User: What is the target? Here are the sequences.

Target: MPDNNGWLPIESAPRDGTFVLLWDRVVGLLHGWWDGKHWVHSWDSEIIPGQRDLTHWRPLPAPPGGGDADQG

Starting binder: SKTSKEIFEISLERFLKALKKFLGMSEEQVEFFRKLLEEVFEEHPEKFTTKEQVKFFLSWFYAQIMLNGGDESSFRKALKAYVERLEKR

Here is the predicted structure of the unmutated complex.
């Protein structure tokens, strides 16, 4: 089911308000969540235009090493 | 007029405040991101003339932080790809 690149089909995305990374086939990488009706931007909760262009998602990764892991 | 630069700056301030809260960034980190994002606007002002364009860019940037963890070289490489994708919208 999940692809080997960590990107999963949008149909499997959590719709419980969990922040996720989204893939938009036009602009690429976005960050958002499902508000019950639409995918919205994570920081302002406004609707992401072009809902049908959101094709994949993935969970947020852990921060990279180098002293920044999970501190912030 | 007032619109493009003001739209970008207002959105950027709101975005950086949210990012600082969500990620626990220091003021120094916030200023680094502010300068980087302002450089992008100044290089491509025609691509950020609406609030929606700015919000797409900021959402993309937040996602890049989640993937890259603040590596500037990776951000700049991804920025070139992002700007190129906007040419097709």
């Amino acid at each position: 089911m999940p692809d080997n690149n960590g990107w999963l089909p949008i149909e499997s995305a959590p719709r419980d308000g969990t922040f996720v990374l989204l893939w938009d086939r036009v602009v690429g990488l976005l960050h958002g969540w499902w508000d019950g009706k639409h995918w919205v931007h994570s920081w302002d909760s406004e609707i992401i235009p072009g809902q049908r262009d959101l094709t994949h998602w993935r969970p947020l990764p852990a921060p990279p090493g180098g002293g920044d892991a999970d501190q912030g | 007029s007032k619109t493009s630069k003001e739209i970008f700056e207002i959105s950027l301030e709101r975005f950086l405040k949210a990012l600082k809260k969500f990620l626990g960034m220091s003021e120094e980190q916030v200023e680094f991101f502010r300068k980087l994002l302002e450089e992008v606007f100044e290089e491509h002002p025609e691509k950020f003339t609406t609030k929606e364009q700015v919000k797409f860019f900021l959402s993309w940037f937040y996602a890049q932080i989640m993937l890259n963890g603040g590596d500037e070289s990776s951000f700049r490489k991804a920025l070139k790809a992002y700007v190129e994708r906007l040419e097709k919208r």

Reply: It is a DUF551 domain-containing protein from Rhodovarius lipocyclicus, paired with an 89-residue helical minibinder. The target's site includes strand residues L29, L30, H31 and H41, and loop residues V26, V27, W43 and E46. All structures and outcomes here are computed, with no experimental check.

User: Does binding go down after R14E and L23I in the binder's first helix, plus F56Y in its third?

Reply: Yes, predicted binding falls. Neither the start nor this variant docks convincingly, so contacts cannot explain why. The start remains the working design.

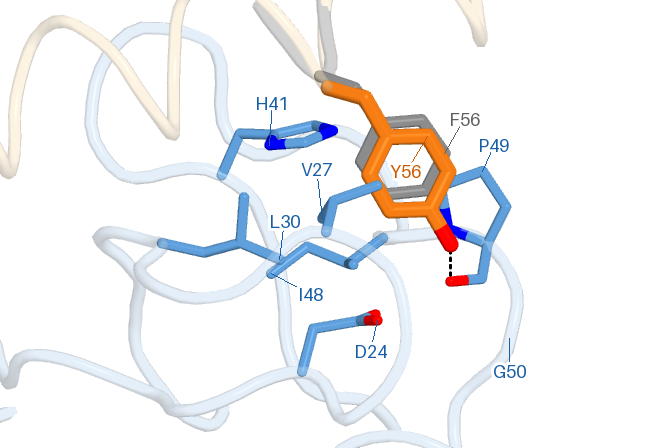
F56Y near target V27, L30 and H41, with the old side chain gray, the new one orange and target residues blue. Here and below, any dashes link polar atoms that lie close in one sampled model; the description keeps to bonds found in a majority of the models.

User: How does G69F, in a loop, affect recognition?

Reply: Predicted recognition suffers. A bulky ring replaces a flexible glycine, but without a reliable pose for either, the cause is unclear.

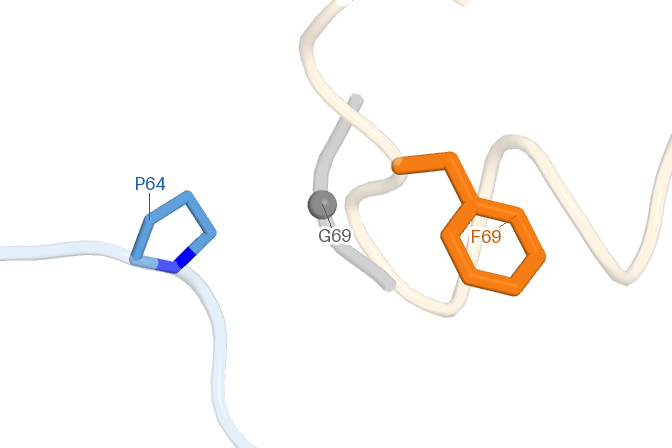
G69F near target P64.

User: Does K55L, in helix 3, exceed, retain or fall short of the working design's binding?

Reply: It falls short in the prediction. Trading this charge for a hydrophobic group still yields no dependable placement to interpret.

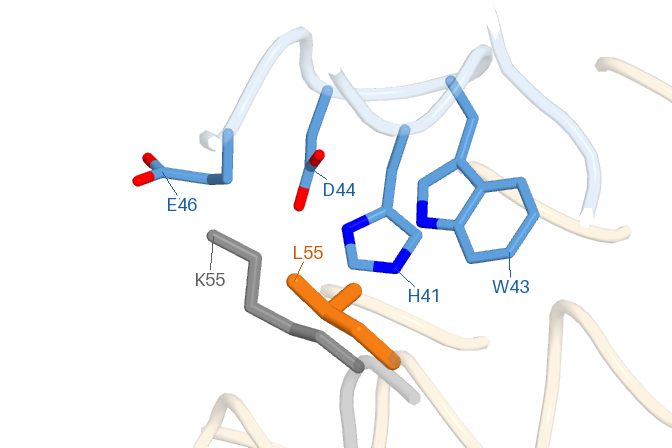
K55L near target W43, D44 and E46.

User: Suppose W60N goes into helix 3. Would that be an upgrade?

Reply: Yes, a large predicted upgrade, and it becomes the working design. The binder now settles into a pose, with N60 hydrogen-bonding to the backbone of target L29. A small amide probably fits against this strand where tryptophan is too bulky.

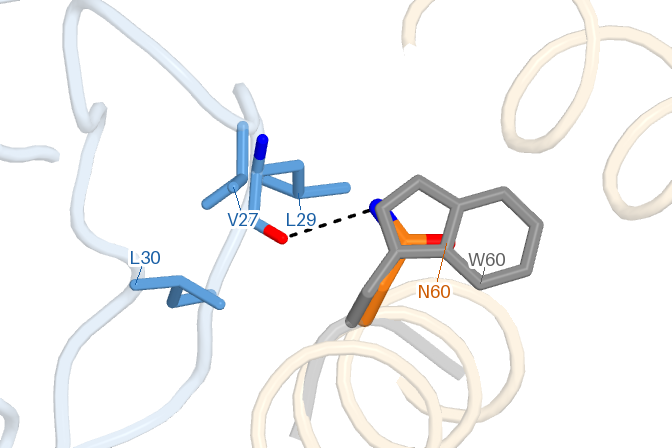
W60N near target V27, L29 and L30.

User: Is F22Q in helix 1, with L58F and Y62F in helix 3, an upgrade?

Reply: Yes, predicted binding improves, and all three carry forward. Binder F22 lies against target W43, whereas Q22 only grazes that area. Position 58 still touches target W43, and position 62 keeps target H31, S42 and W43. Binder F56 and S59 gain packing with target H41, and binder Y82 bonds to the target's V27 backbone, while binder A18 and S59 leave target W43. Phenylalanines plausibly suit this aromatic patch, but no single change can be credited.

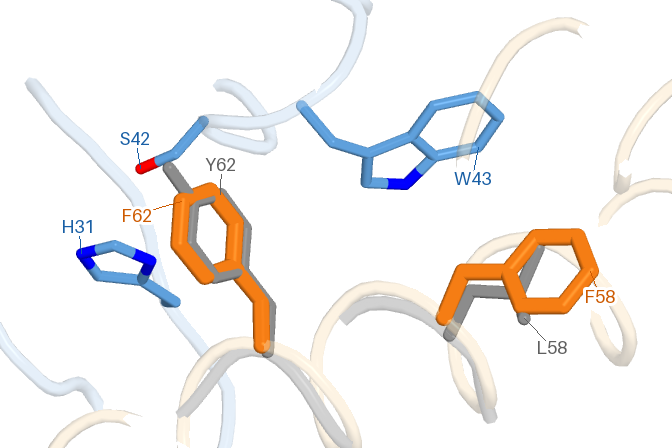
Y62F and L58F near target H31, S42 and W43.

User: Does binding drop with H44N, in a loop?

Reply: Yes, it is predicted to drop. Neither side chain makes lasting contact with the target. Elsewhere, binder R85 gains a bond to the target's V27 backbone and binder E87 leaves target V26, which offers no clear explanation.

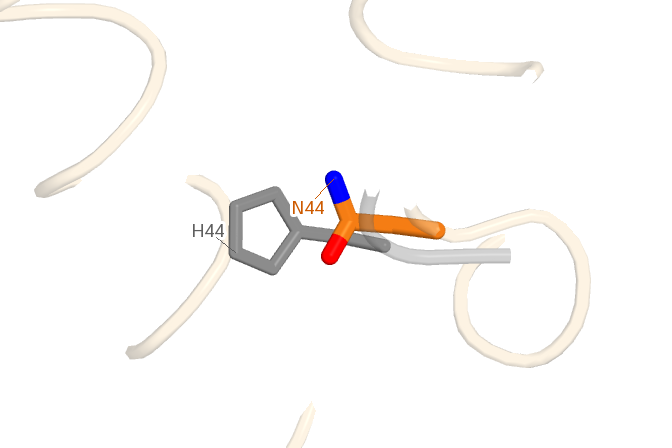
H44N, with no target residue close enough to draw.

User: What does R14F, in helix 1, do to recognition?

Reply: Modelled recognition weakens. Binder R14 forms a salt bridge with target E46, while F14 leans on target W43 instead. The added packing apparently does not repay the lost charge pair, though contacts also shift in binder helix 4.

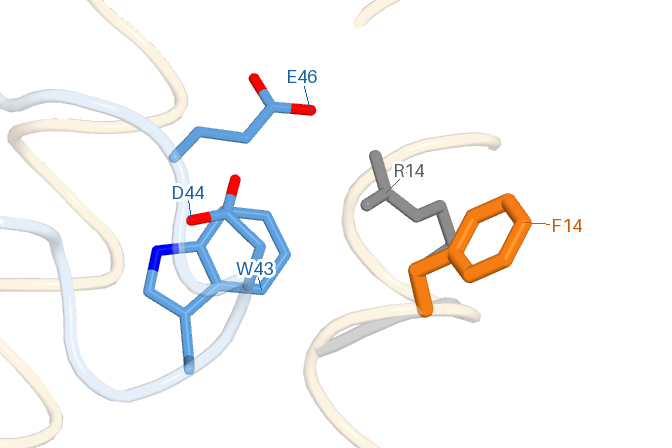
R14F near target W43, D44 and E46.

User: How does F15G in helix 1, with N60V and A63E in helix 3, compare with the working design?

Reply: It falls far short in predicted binding, with no trustworthy pose. In the working design, F15 rests on target W43, N60 bonds to the target's L29 backbone, and A63 fits against target L29 and L30. Losing a ring, losing an amide or pushing a charge against leucines could each be responsible.

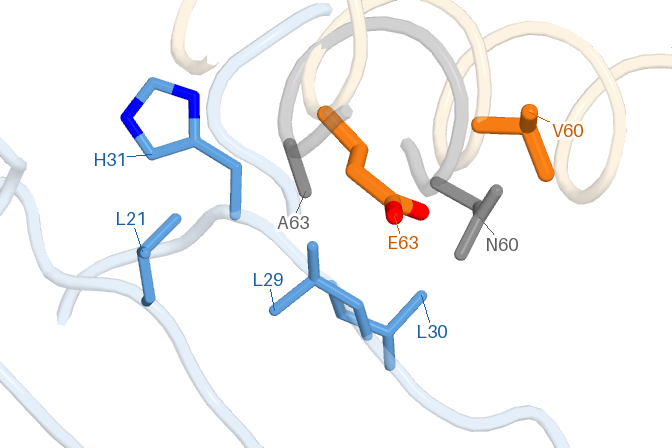
A63E and N60V near target L29, L30 and H31.

User: Would A18V in helix 1, Y82L in helix 4 and R89E at the tail be an upgrade?

Reply: No, a large predicted downgrade, with no clear docking. Binder A18 only brushes target W43, but Y82 bonds to the target's V27 backbone, and R89 pairs with target D24 and D53. Leucine lacks tyrosine's hydroxyl, and glutamate may repel those aspartates, though the effects cannot be separated.

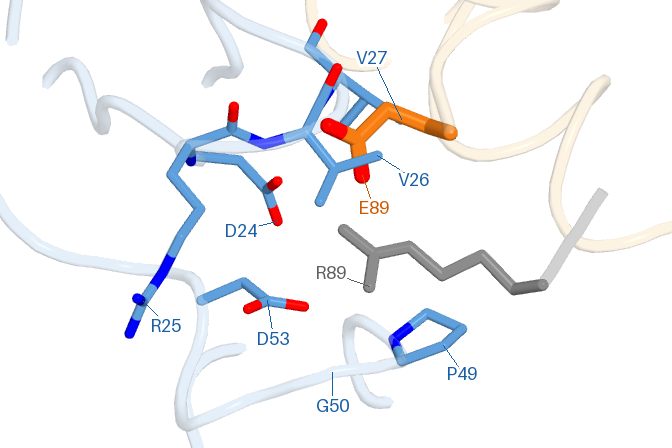
R89E near target D24, V26 and D53, with the variant laid onto the earlier design's pose.

User: Is K55P in helix 3, with Y82H and R85F in helix 4, an upgrade?

Reply: No, predicted binding is far worse. Binder K55 forms salt bridges with target D44 and E46, while P55 offers just a backbone bond to target W43. Binder H82 scarcely reaches target V27. Binder F85 still covers target V27 and G28, but lacks R85's packing against target W23 and its bond to the V26 backbone. Binder R89 loses its salt bridges too. These losses, or proline straining the helix, may all contribute.

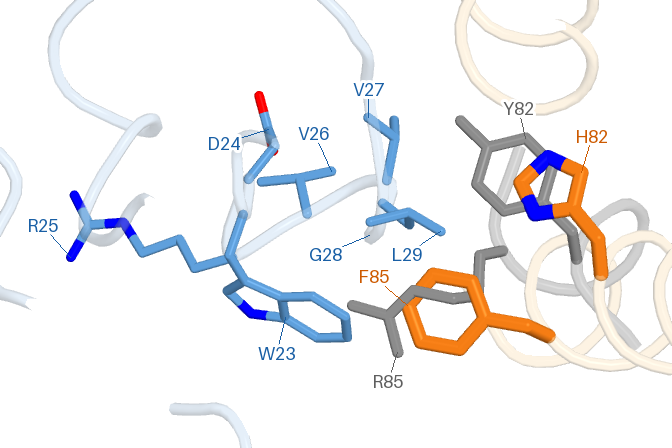
R85F and Y82H near target W23, V26, V27 and G28.

User: Does binding go down with F56T, in helix 3?

Reply: Yes, computed binding declines. Binder F56 spans target V27, L30, H41 and P49, whereas T56 reaches only V27. Threonine seems too small and polar for this largely hydrophobic surface.

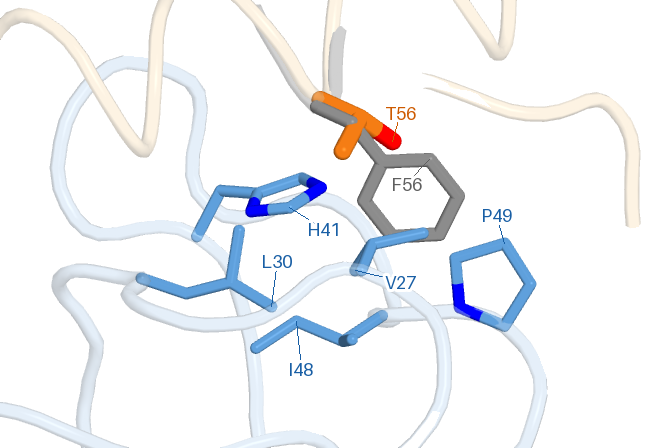
F56T near target V27, L30, H41 and P49.

User: How does Q64I, in helix 3, affect recognition?

Reply: Predicted recognition suffers greatly, and the pose becomes uncertain. Binder Q64 only skims target L29, so the contacts do not account for so large an effect.

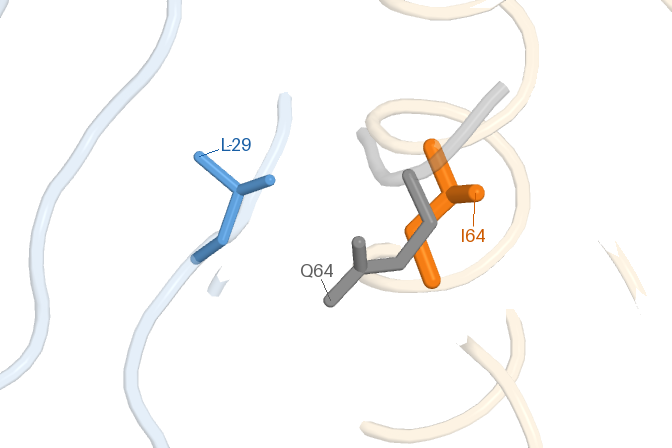
Q64I near target L29.

User: Does S59M, in helix 3, exceed, retain or fall short of the working design?

Reply: It falls far short in predicted binding, and no longer docks reliably. Binder S59 nestles against target L30 and H41, hydrogen-bonding to H41 and the H31 backbone. Methionine has no hydroxyl and probably overfills the space.

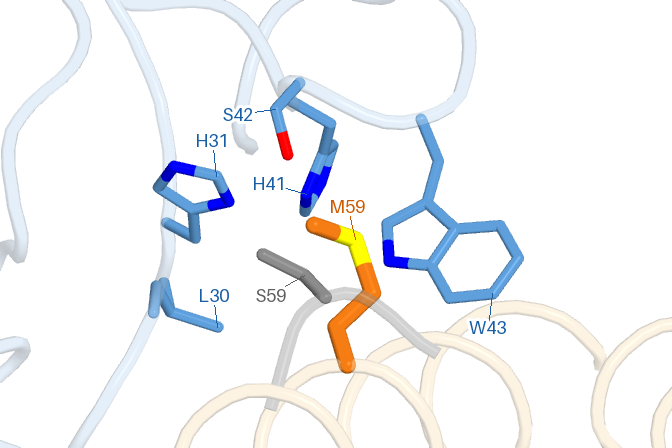
S59M near target L30, H31 and H41.

User: Suppose helix 3 takes F56I. Would binding improve?

Reply: No, it is a large predicted downgrade. Binder I56 keeps target V27 and P49 but loses L30 and H41. Together with threonine, this suggests the ring's reach matters beyond hydrophobicity alone. The contacts do not show why isoleucine fares worse than threonine.

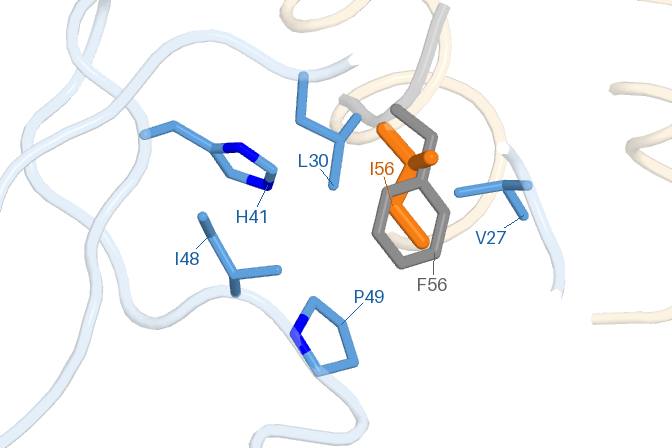
F56I near target V27, L30, H41 and P49.

User: Is N60Q, in helix 3, an upgrade?

Reply: No, a steep predicted downgrade. The longer amide bonds to the backbone of target V27 instead of L29 and touches target L30, while binder Y82 loses its hold on target V27. An extra methylene apparently spoils the geometry.

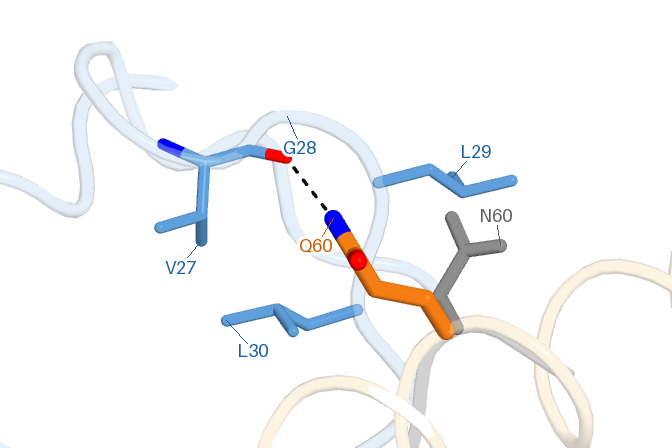
N60Q near target V27, L29 and L30.

User: Does binding go down after R89Q, at the tail?

Reply: No, predicted binding goes up, making this the working design. Binder Q89 gives up the salt bridges to target D24 and D53, but still touches target V26 and now bonds to its backbone. Binder A63 gains target H31, while binder Y82 loses its bond to target V27. A neutral amide may suit this loop better, and those salt bridges appear dispensable.

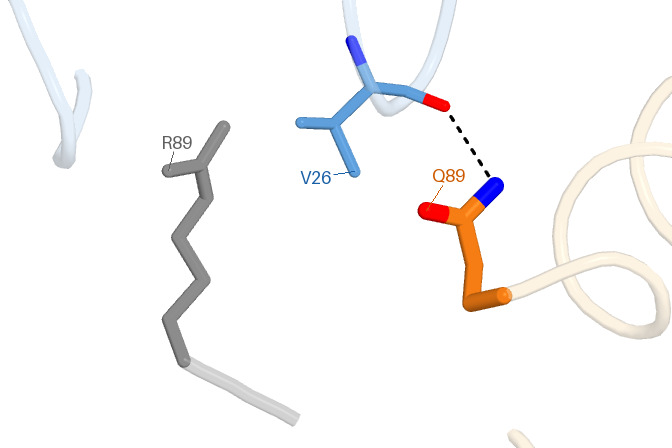
R89Q near target V26, with the old binder laid onto the new pose.

User: Which design is best overall, and what does this target want?

Reply: The best carries F22Q, L58F, W60N, Y62F and R89Q. It has a confidently modelled interface and far better predicted binding than the start.

Final binder: SKTSKEIFEISLERFLKALKKQLGMSEEQVEFFRKLLEEVFEEHPEKFTTKEQVKFFFSNFFAQIMLNGGDESSFRKALKAYVERLEKQ

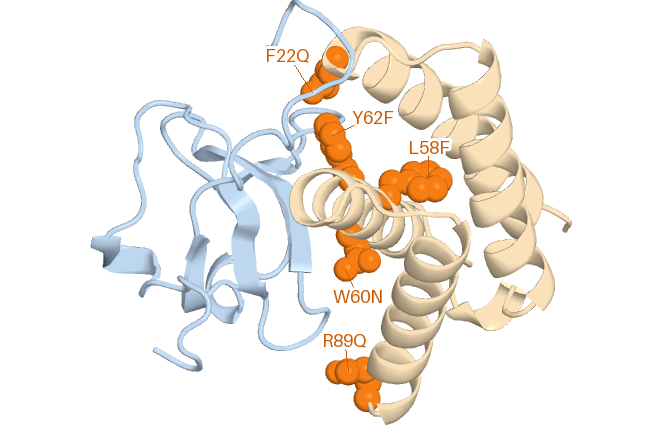
The whole final complex, with the target pale blue, the binder pale orange and side chains that differ from the start as orange spheres.

The predictions favor an interface centred on binder helix 3, with small polar side chains against the target's strands: serine at 59 for H31 and H41, and asparagine at 60 for the L29 backbone. They favor phenylalanine at 56 across target V27, L30 and H41, arginine at 14 facing target E46, and glutamine at 89 beside target V26.

Other contacts are supported less directly, since they change only in groups or before a pose exists. Binder F15, F58 and F62 surround target W43, binder K55 pairs with target D44 and E46, binder A63 sits against target L29 and L30, and binder R85 grips the target's loop from R25 to G28.

The predictions argue against larger side chains at binder positions 59 and 60, smaller branched ones at 56, and a ring replacing the charge at 14. They also disfavor H44N and Q64I, though neither starting residue has much contact with the target.